Redesigning a minibinder against a DUF4985 domain-containing protein

The binder covers a largely nonpolar surface of a DUF4985 domain-containing protein from a Bacteroidales bacterium, where an exposed strand edge lies beside helices. The binder, 67 residues long, pairs its third strand with that edge and rests its first helix against the helical part.

Target sequence: MHKPAVQLEYWAASWYGALYAQGQNWASKRYDPSVEYPEWASSDYKKTGFAEHLDAFIIGTYLEKVYGMNDAESIEYGLARGKRLLQGDCKMYGSIYALNYKDIEDAAYVCLMQSDGLMVFDIVQVIQFDLWDELKRAIDKSGY

Starting binder: SDDSDDELIELFKELFERLMKLLEDSDDDDDEDVEVRMPFNDNYELVLRPDPDDGDTFILLIKKKNK

Predicted starting complex, target first:
């Protein structure tokens, strides 16, 4: 039944607090949503968290604002929230929608600096709009 | 200079060609995890794969390597 998979990576378009869309509690069992959302989460809901079974979670942070730790519409805020909900149970990759930006460098950079990697949606847009320089600059700034 | 631009583009083109060949060959019945990987530098790996929700789109992952 359970095969020894090399990597189990889960991707969900999970917009802020959308832990529960389609029954997908991707958070850690150590995060208790009943504290923040008592109107729909019982104290037992945390038992459905499945982050510990993932090698990585790709968090949907398709947002036009990049910075703003107190701004729920920013990538930085979304990444910080994702880390808190995952509790280190798996890797987390930030993500960007390539057409949200005139220059995707800052959005890519924040994901690379504040998570375990970056997912770019989608590659057709990177090709069509020739966004390779922006991605390379973000990688170079965030790297070694 | 255009050196850095050319390098990433060339790696991507190679990844994309490999992925397209794997997708053409994926008519066998294996439940394949269709993706292609290439190191970019000492710190990052590039991965290209289909969108799991829409097989007509593709995503690019830039993963930090474990040290």
């Amino acid at each position: 039944m359970h095969k020894p998979a090399v990597q189990l990576e889960y991707w969900a378009a999970s917009w802020y607090g959308a832990l529960y869309a389609q029954g997908q509690n991707w958070a850690s069992k150590r995060y208790d949503p009943s504290v923040e959302y008592p109107e729909w989460a019982s104290s037992d809901y945390k038992k459905t968290g499945f982050a510990e079974h993932l090698d990585a979670f790709i968090i949907g942070t398709y947002l036009e604002k990049v910075y703003g730790m107190n701004d729920a519409e920013s990538i930085e805020y979304g990444l910080a929230r994702g880390k808190r909900l995952l509790q280190g149970d798996c890797k987390m990759y930030g993500s960007i929608y390539a057409l949200n930006y005139k220059d995707i460098e800052d959005a890519a950079y924040v994901c690379l600096m504040q998570s375990d990697g970056l997912m770019v949606f989608d590659i057709v847009q990177v090709i069509q709009f020739d966004l390779w320089d922006e991605l390379k600059r973000a990688i170079d700034k965030s790297g070694y | 200079s255009d050196d850095s631009d050319d390098e990433l583009i060339e790696l991507f083109k190679e990844l994309f060609e490999r992925l397209m060949k794997l997708l053409e060959d994926s008519d066998d019945d294996d439940d394949e995890d269709v993706e292609v990987r290439m190191p970019f530098n000492d710190n990052y790996e590039l991965v290209l794969r289909p969108d799991p929700d829409d097989g007509d789109t593709f995503i690019l992952l830039i993963k930090k390597k474990n040290k």

All structures and outcomes here come from computation, and none has been measured. Each variant is built on the best design so far and compared with it. Swaps are always in the binder, and target residues are identified as such.

1. The starting binder is altered by four swaps: S to Y at position 4, I to W at 9, N to D at 43 and K to M at 64. Its predicted grip loosens. M64 keeps the backbone pairing with target D116 but cannot make lysine's hydrogen bonds to the backbone of target L112 and S115. D43 loses contact with target Y144, while the new aromatic rings find little extra to touch. The lost contacts may explain the decline, and the swaps are dropped.

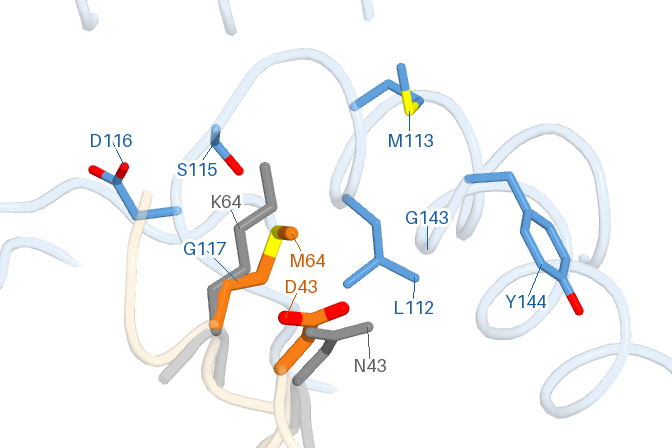
K to M at 64 and N to D at 43 near target L112, S115, D116 and Y144, with old side chains gray, new ones orange and target residues blue. Each close-up shows one of several predicted models, with close polar atoms joined by dashes; the text follows the consensus of the predictions, so the two can differ.

2. Swapping F to I at position 12, N to F at 41 and Y to E at 44 makes the binder far less sticky in the model. No reliable placement emerges. F12 had lain against target I123, I127 and W132, and Y44 had covered target L112 and I139 while hydrogen-bonding to S142. Losing both rings, and bringing a charge to a greasy patch, is a plausible cause.

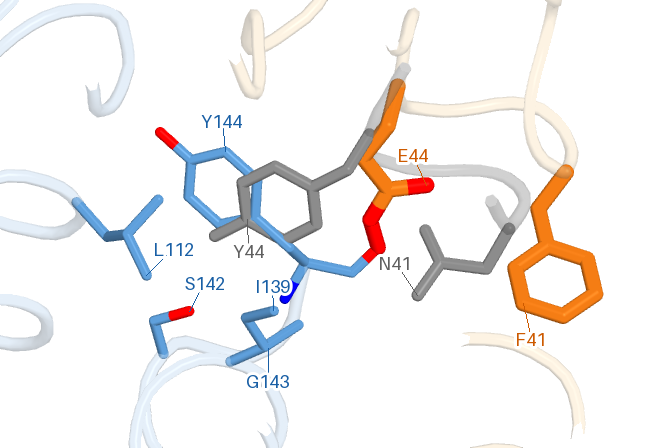
Y to E at 44 and N to F at 41, with target L112, I139 and S142.

3. Introduced together, D to L at position 5 and L to A at 61 have little effect on predicted binding. L5 removes a negative charge near target D133 and touches both it and W132. The smaller A61 still reaches target M119. A gain and a loss may cancel, or both may be minor. Neither swap is kept.

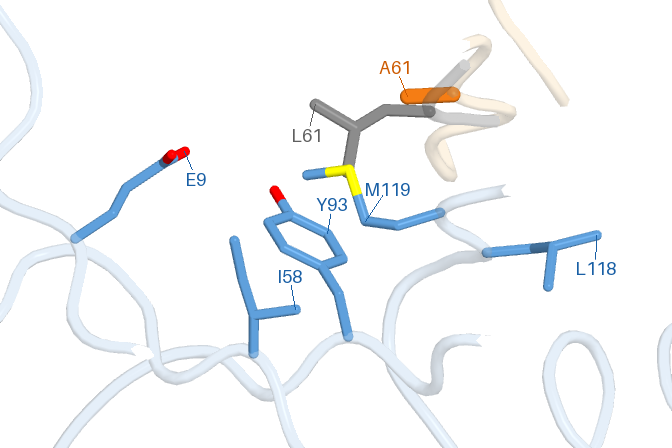
L to A at 61, beside target Y93 and M119.

4. Engineered into the starting binder, D to T at position 5 tightens predicted binding. In this first-helix position, aspartate had faced the like charge of target D133. Threonine hydrogen-bonds to that residue and also contacts target W132, so a likely repulsion becomes an attraction. This variant is now the best design so far.

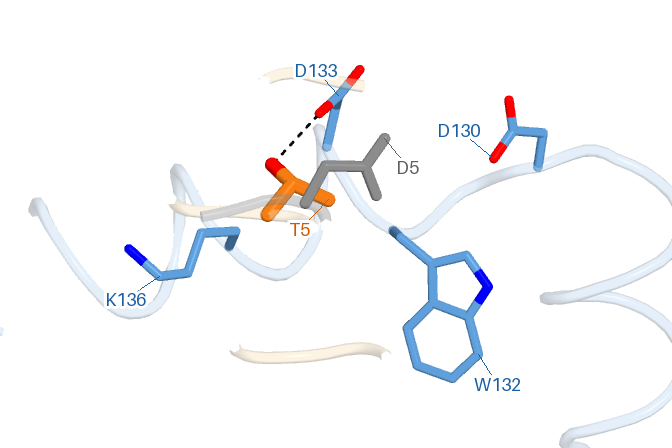
D to T at 5, with target W132 and D133.

5. The binder receives R to H at position 49, L to N at 60, L to F at 61 and N to F at 66. Its predicted grip weakens sharply, and the model cannot settle on a complex. R49 had formed a salt bridge with target E9. L60, in the third strand, had paired with the backbone of target V120 and leaned on I123. A polar side chain probably suits that spot poorly, though the four swaps cannot be separated.

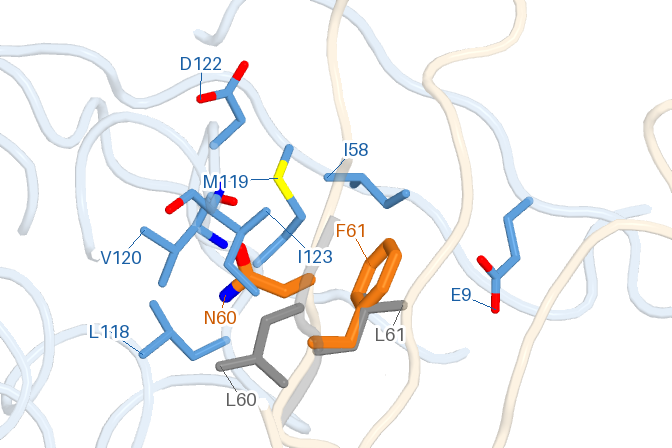
L to N at 60 and L to F at 61, near target M119, V120 and I123.

6. Swapping N to M at position 43, D to L at 51, F to W at 58 and I to V at 59 leaves the binder much less sticky by prediction. L51 and V59 gain contact with target F121, and W58 retains the backbone bond to target I123. However, M43 leaves target Y144, binder T5 and L8 lose target W132, and binder F12 loses I127. The bulkier tryptophan may unseat the helix, outweighing the local gains.

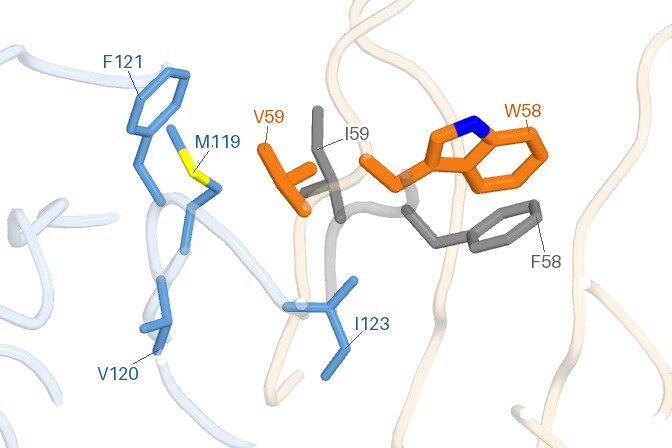
I to V at 59 and F to W at 58, with target M119, F121 and I123.

7. Introducing F to Y at position 40, I to E at 62 and K to R at 64 severely impairs predicted binding. The binder has no dependable position on the target. I62 had nestled among target L112, L118 and I139, with binder F40 also touching I139. Glutamate is the main suspect, since burying a charge among hydrocarbon side chains is costly.

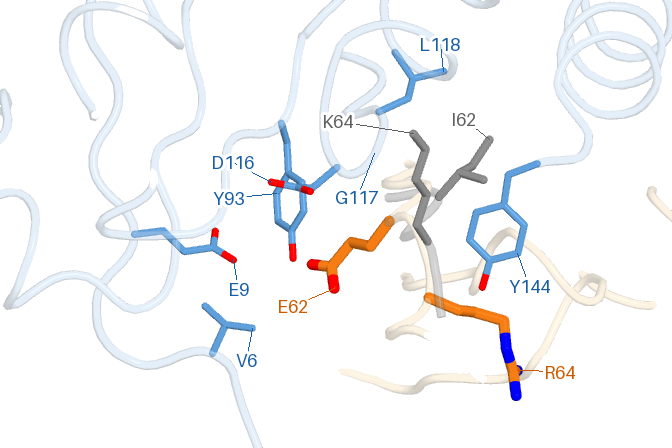
I to E at 62 and K to R at 64, laid onto the earlier design's pose near target D116 and L118.

8. In the best design so far, T to M at position 5 and L to Q at 8 greatly loosen modelled binding. M5 loses the hydrogen bond to target D133 and only grazes W132. Q8 keeps contact with target K136 but gives up W132, and binder F12 leaves target I127. The helix appears to need close nonpolar contact with the tryptophan.

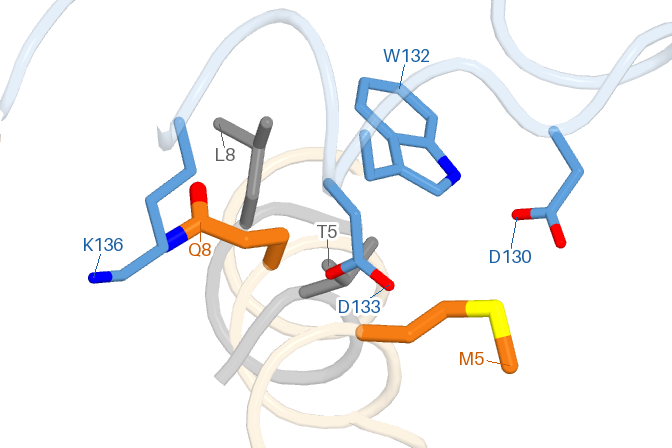
T to M at 5 and L to Q at 8, with the old binder laid onto the new pose beside target W132, D133 and K136.

9. The binder is altered by T to A at position 5, L to E at 60 and L to M at 61. Its computed grip slackens, and it shifts on the target. A5 cannot hydrogen-bond to target D133. E60 loses the pairing with target V120 and ends up near the like charge of target E9, while M61 bonds to the backbone of target L118, previously the partner of binder I62. The strand seems to slip out of register, perhaps to keep the glutamate unburied.

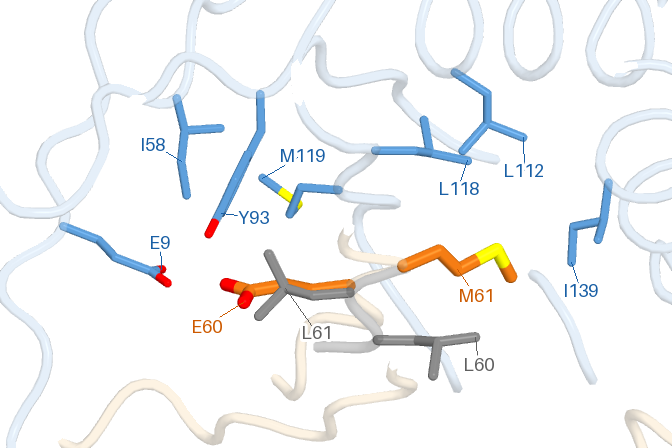
L to M at 61 and L to E at 60, with target E9, L118, M119 and I139.

10. Swapping I to V at position 9, K to R at 64 and K to Q at 65 leaves predicted stickiness about the same. V9 still touches target W132, and position 65 has no lasting contact before or after. R64 keeps its bonds to target L112 and D116 and trades S115 for S142. Arginine thus seems able to replace lysine, which strengthens the suspicion against E62 in variant 7. The swaps are not carried forward.

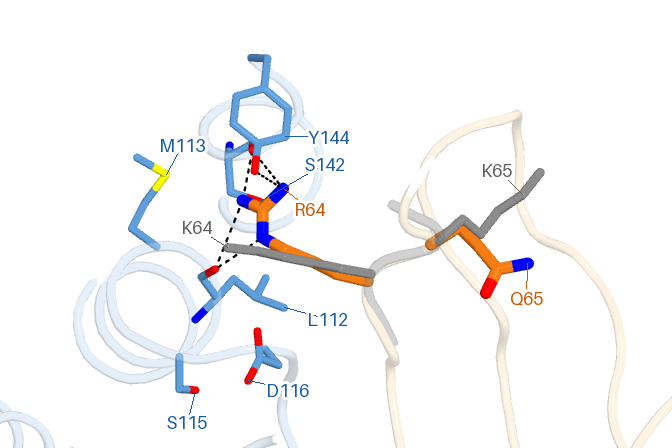
K to R at 64 and K to Q at 65, near target L112, S115, D116 and S142.

11. Introducing T to W at position 5, I to Y at 9 and L to E at 60 badly impairs predicted binding. No convincing complex forms in the model. Two large rings may crowd target W132, and the threonine's bond to target D133 is gone. As in variant 9, a charge also replaces the leucine that lay against target I123.

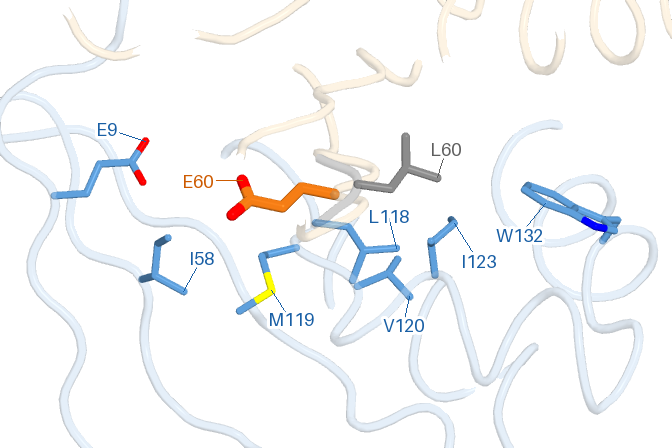
L to E at 60, laid onto the earlier design's pose near target V120, I123 and W132.

12. Engineered together, N to D at position 41, D to N at 42, L to H at 60 and K to F at 64 loosen predicted binding drastically. The binder's placement becomes uncertain. Loop positions 41 and 42 had little or no contact, so the strand swaps are likelier causes. H60 brings polarity toward target I123, and F64 has no side-chain donor for the backbone of target L112 and S115.

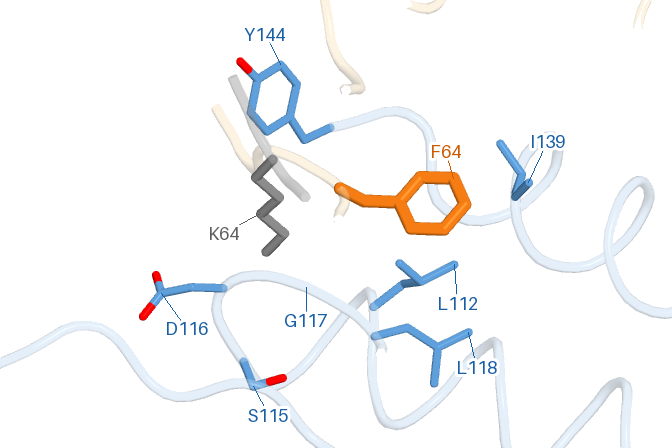
K to F at 64, laid onto the earlier design's pose beside target L112, S115 and D116.

13. The binder is altered by T to M at position 57. Its predicted grip stays essentially as it was. From the loop before the third strand, methionine keeps the contact with target D122 and also reaches F121. Extra contact at this margin apparently adds little, and threonine stays.

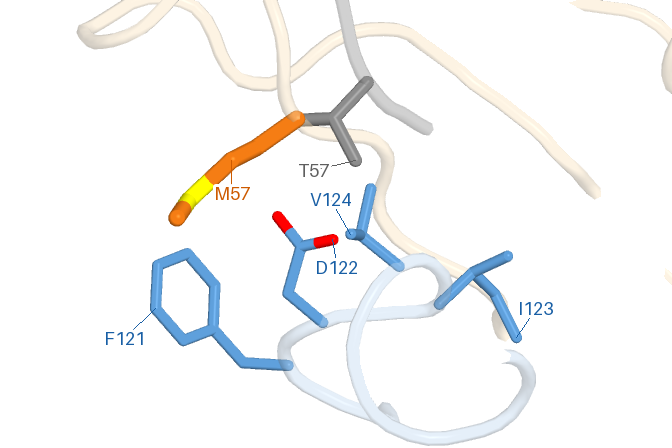
T to M at 57, with target F121 and D122.

14. Swapping L to F at position 8 and V to L at 34 makes the binder stickier in the model. F8 retains target W132 and K136 and extends to I139, although binder F12 loses target I127. Position 34 makes no stable target contact in either form. The ring probably fills the nonpolar space better, though an indirect effect of L34 is possible. Both swaps enter the best design so far.

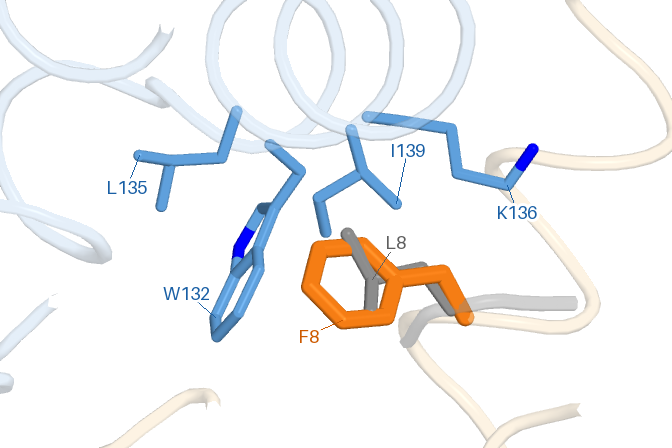
L to F at 8, among target W132, L135, K136 and I139.

15. Introducing N to R at position 43, R to K at 49 and L to F at 61 improves predicted binding. R43 remains against target Y144, while K49 makes only a faint contact with target E9 in place of the salt bridge. F61 keeps target Y93 and M119 and adds I58. This broader coverage may drive the gain, and it suggests that F61 was not the problem in variant 5. All three swaps are kept.

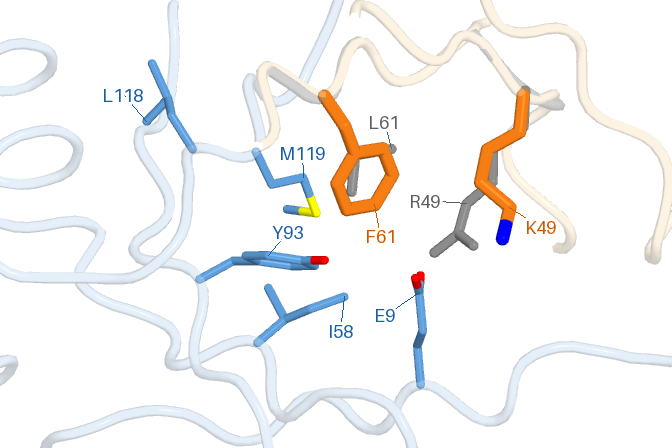
L to F at 61 and R to K at 49, with target E9, I58, Y93 and M119.

16. In the best design so far, F to S at position 40, T to N at 57, I to Y at 62 and K to L at 67 greatly loosen predicted binding. The model finds no trustworthy arrangement. Serine removes a ring that lay on target K136 and I139, and tyrosine may be too large and polar for the pocket of target L112, L118 and I139. The bond from T57 to target D122 and the contact of K67 with target Y144 are also at risk.

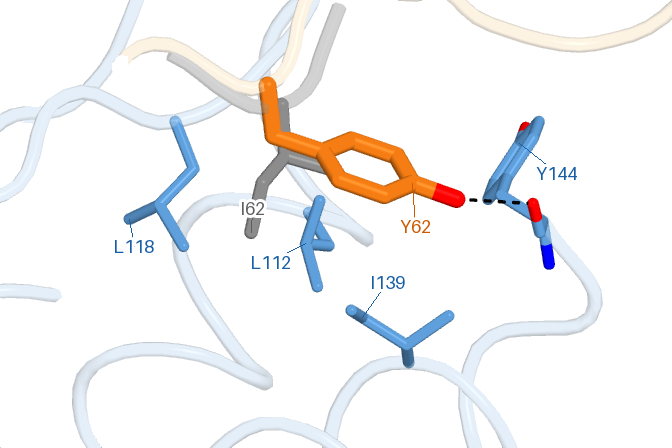
I to Y at 62, with target L112, L118 and I139.

17. The binder receives S to I at position 4, I to F at 62, K to H at 65 and N to S at 66. Its predicted grip loosens. I4 meets target K136 more fully, but F62 loses target L112 and binder F8 loses target I139. Hydrogen bonds from positions 65 and 66 to target Y144 and K91 also vanish. Even a nonpolar ring may fit this pocket less well than isoleucine.

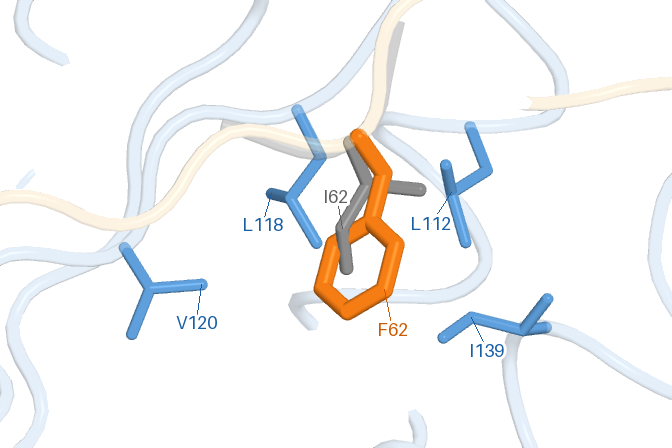
I to F at 62, with target L112, L118, V120 and I139.

18. Swapping D to V at position 3, I to A at 9, F to V at 58 and I to N at 59 raises predicted stickiness. Where D3 had no regular contact, V3 touches target K136 and bonds to it through the backbone. A9 and V58 keep their contacts with target W132 and I123, and N59 keeps target M119 but loses F121. Binder F16 and L48 now meet target I123 as F12 leaves it. Smaller side chains may let the surfaces settle together, but no single swap can be credited. All four are kept.

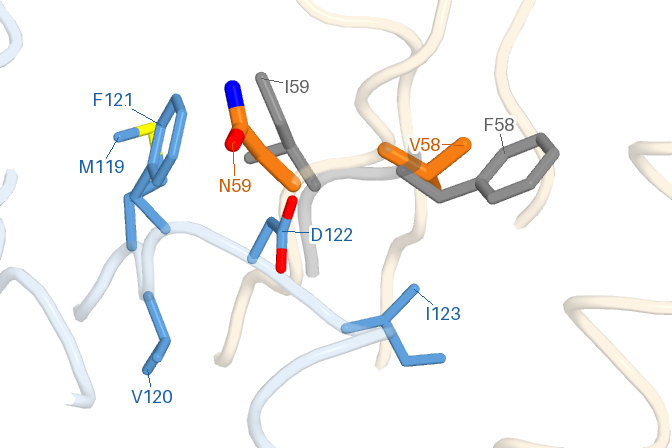
I to N at 59 and F to V at 58, with target M119, F121 and I123.

Variant 18 is the best design overall, combining the swaps from variants 4, 14, 15 and 18. It is predicted to bind far better than the starting binder, and its interface is modelled with confidence.

Final binder: SDVSTDEFAELFKELFERLMKLLEDSDDDDDEDLEVRMPFNDRYELVLKPDPDDGDTVNLFIKKKNK

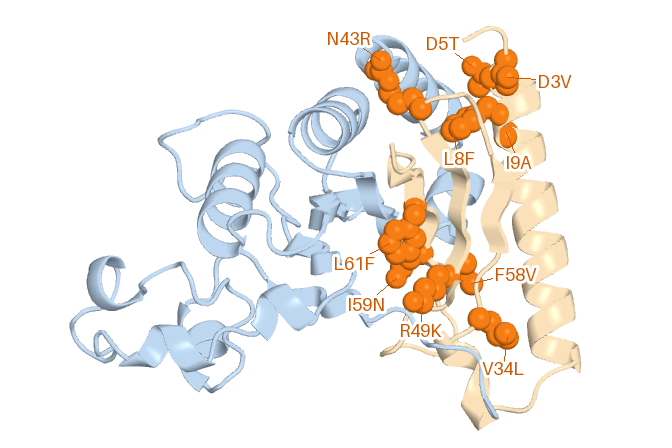
The whole final complex, with the target pale blue, the binder pale orange and side chains that differ from the start as orange spheres.

The predictions favor a binder whose strand pairs with the target backbone at D116, L118, V120 and I123, through binder positions 64, 62, 60 and 58. Along this strand they favor leucine at 60 and isoleucine at 62 against the nonpolar surface, phenylalanine at 61 over target I58, Y93 and M119, and lysine or arginine at 64 to donate hydrogen bonds near target L112. Binder K49 and K63 complement target E9, both forming salt bridges in the final model.

On the helical side, the predictions favor threonine at binder position 5 beside target D133, and aromatic rings at 8, 12, 40 and 44 over the patch around target W132, K136, I139 and L112. Small side chains suffice at 9 and 58. They disfavor aspartate at 5, polar or charged residues at 8, 44, 60 and 62, large rings at 9 and 62, tryptophan at 58, and nonpolar residues at 64. Only the preference at position 5 rests on an isolated swap, and the others are inferred from swaps made in groups.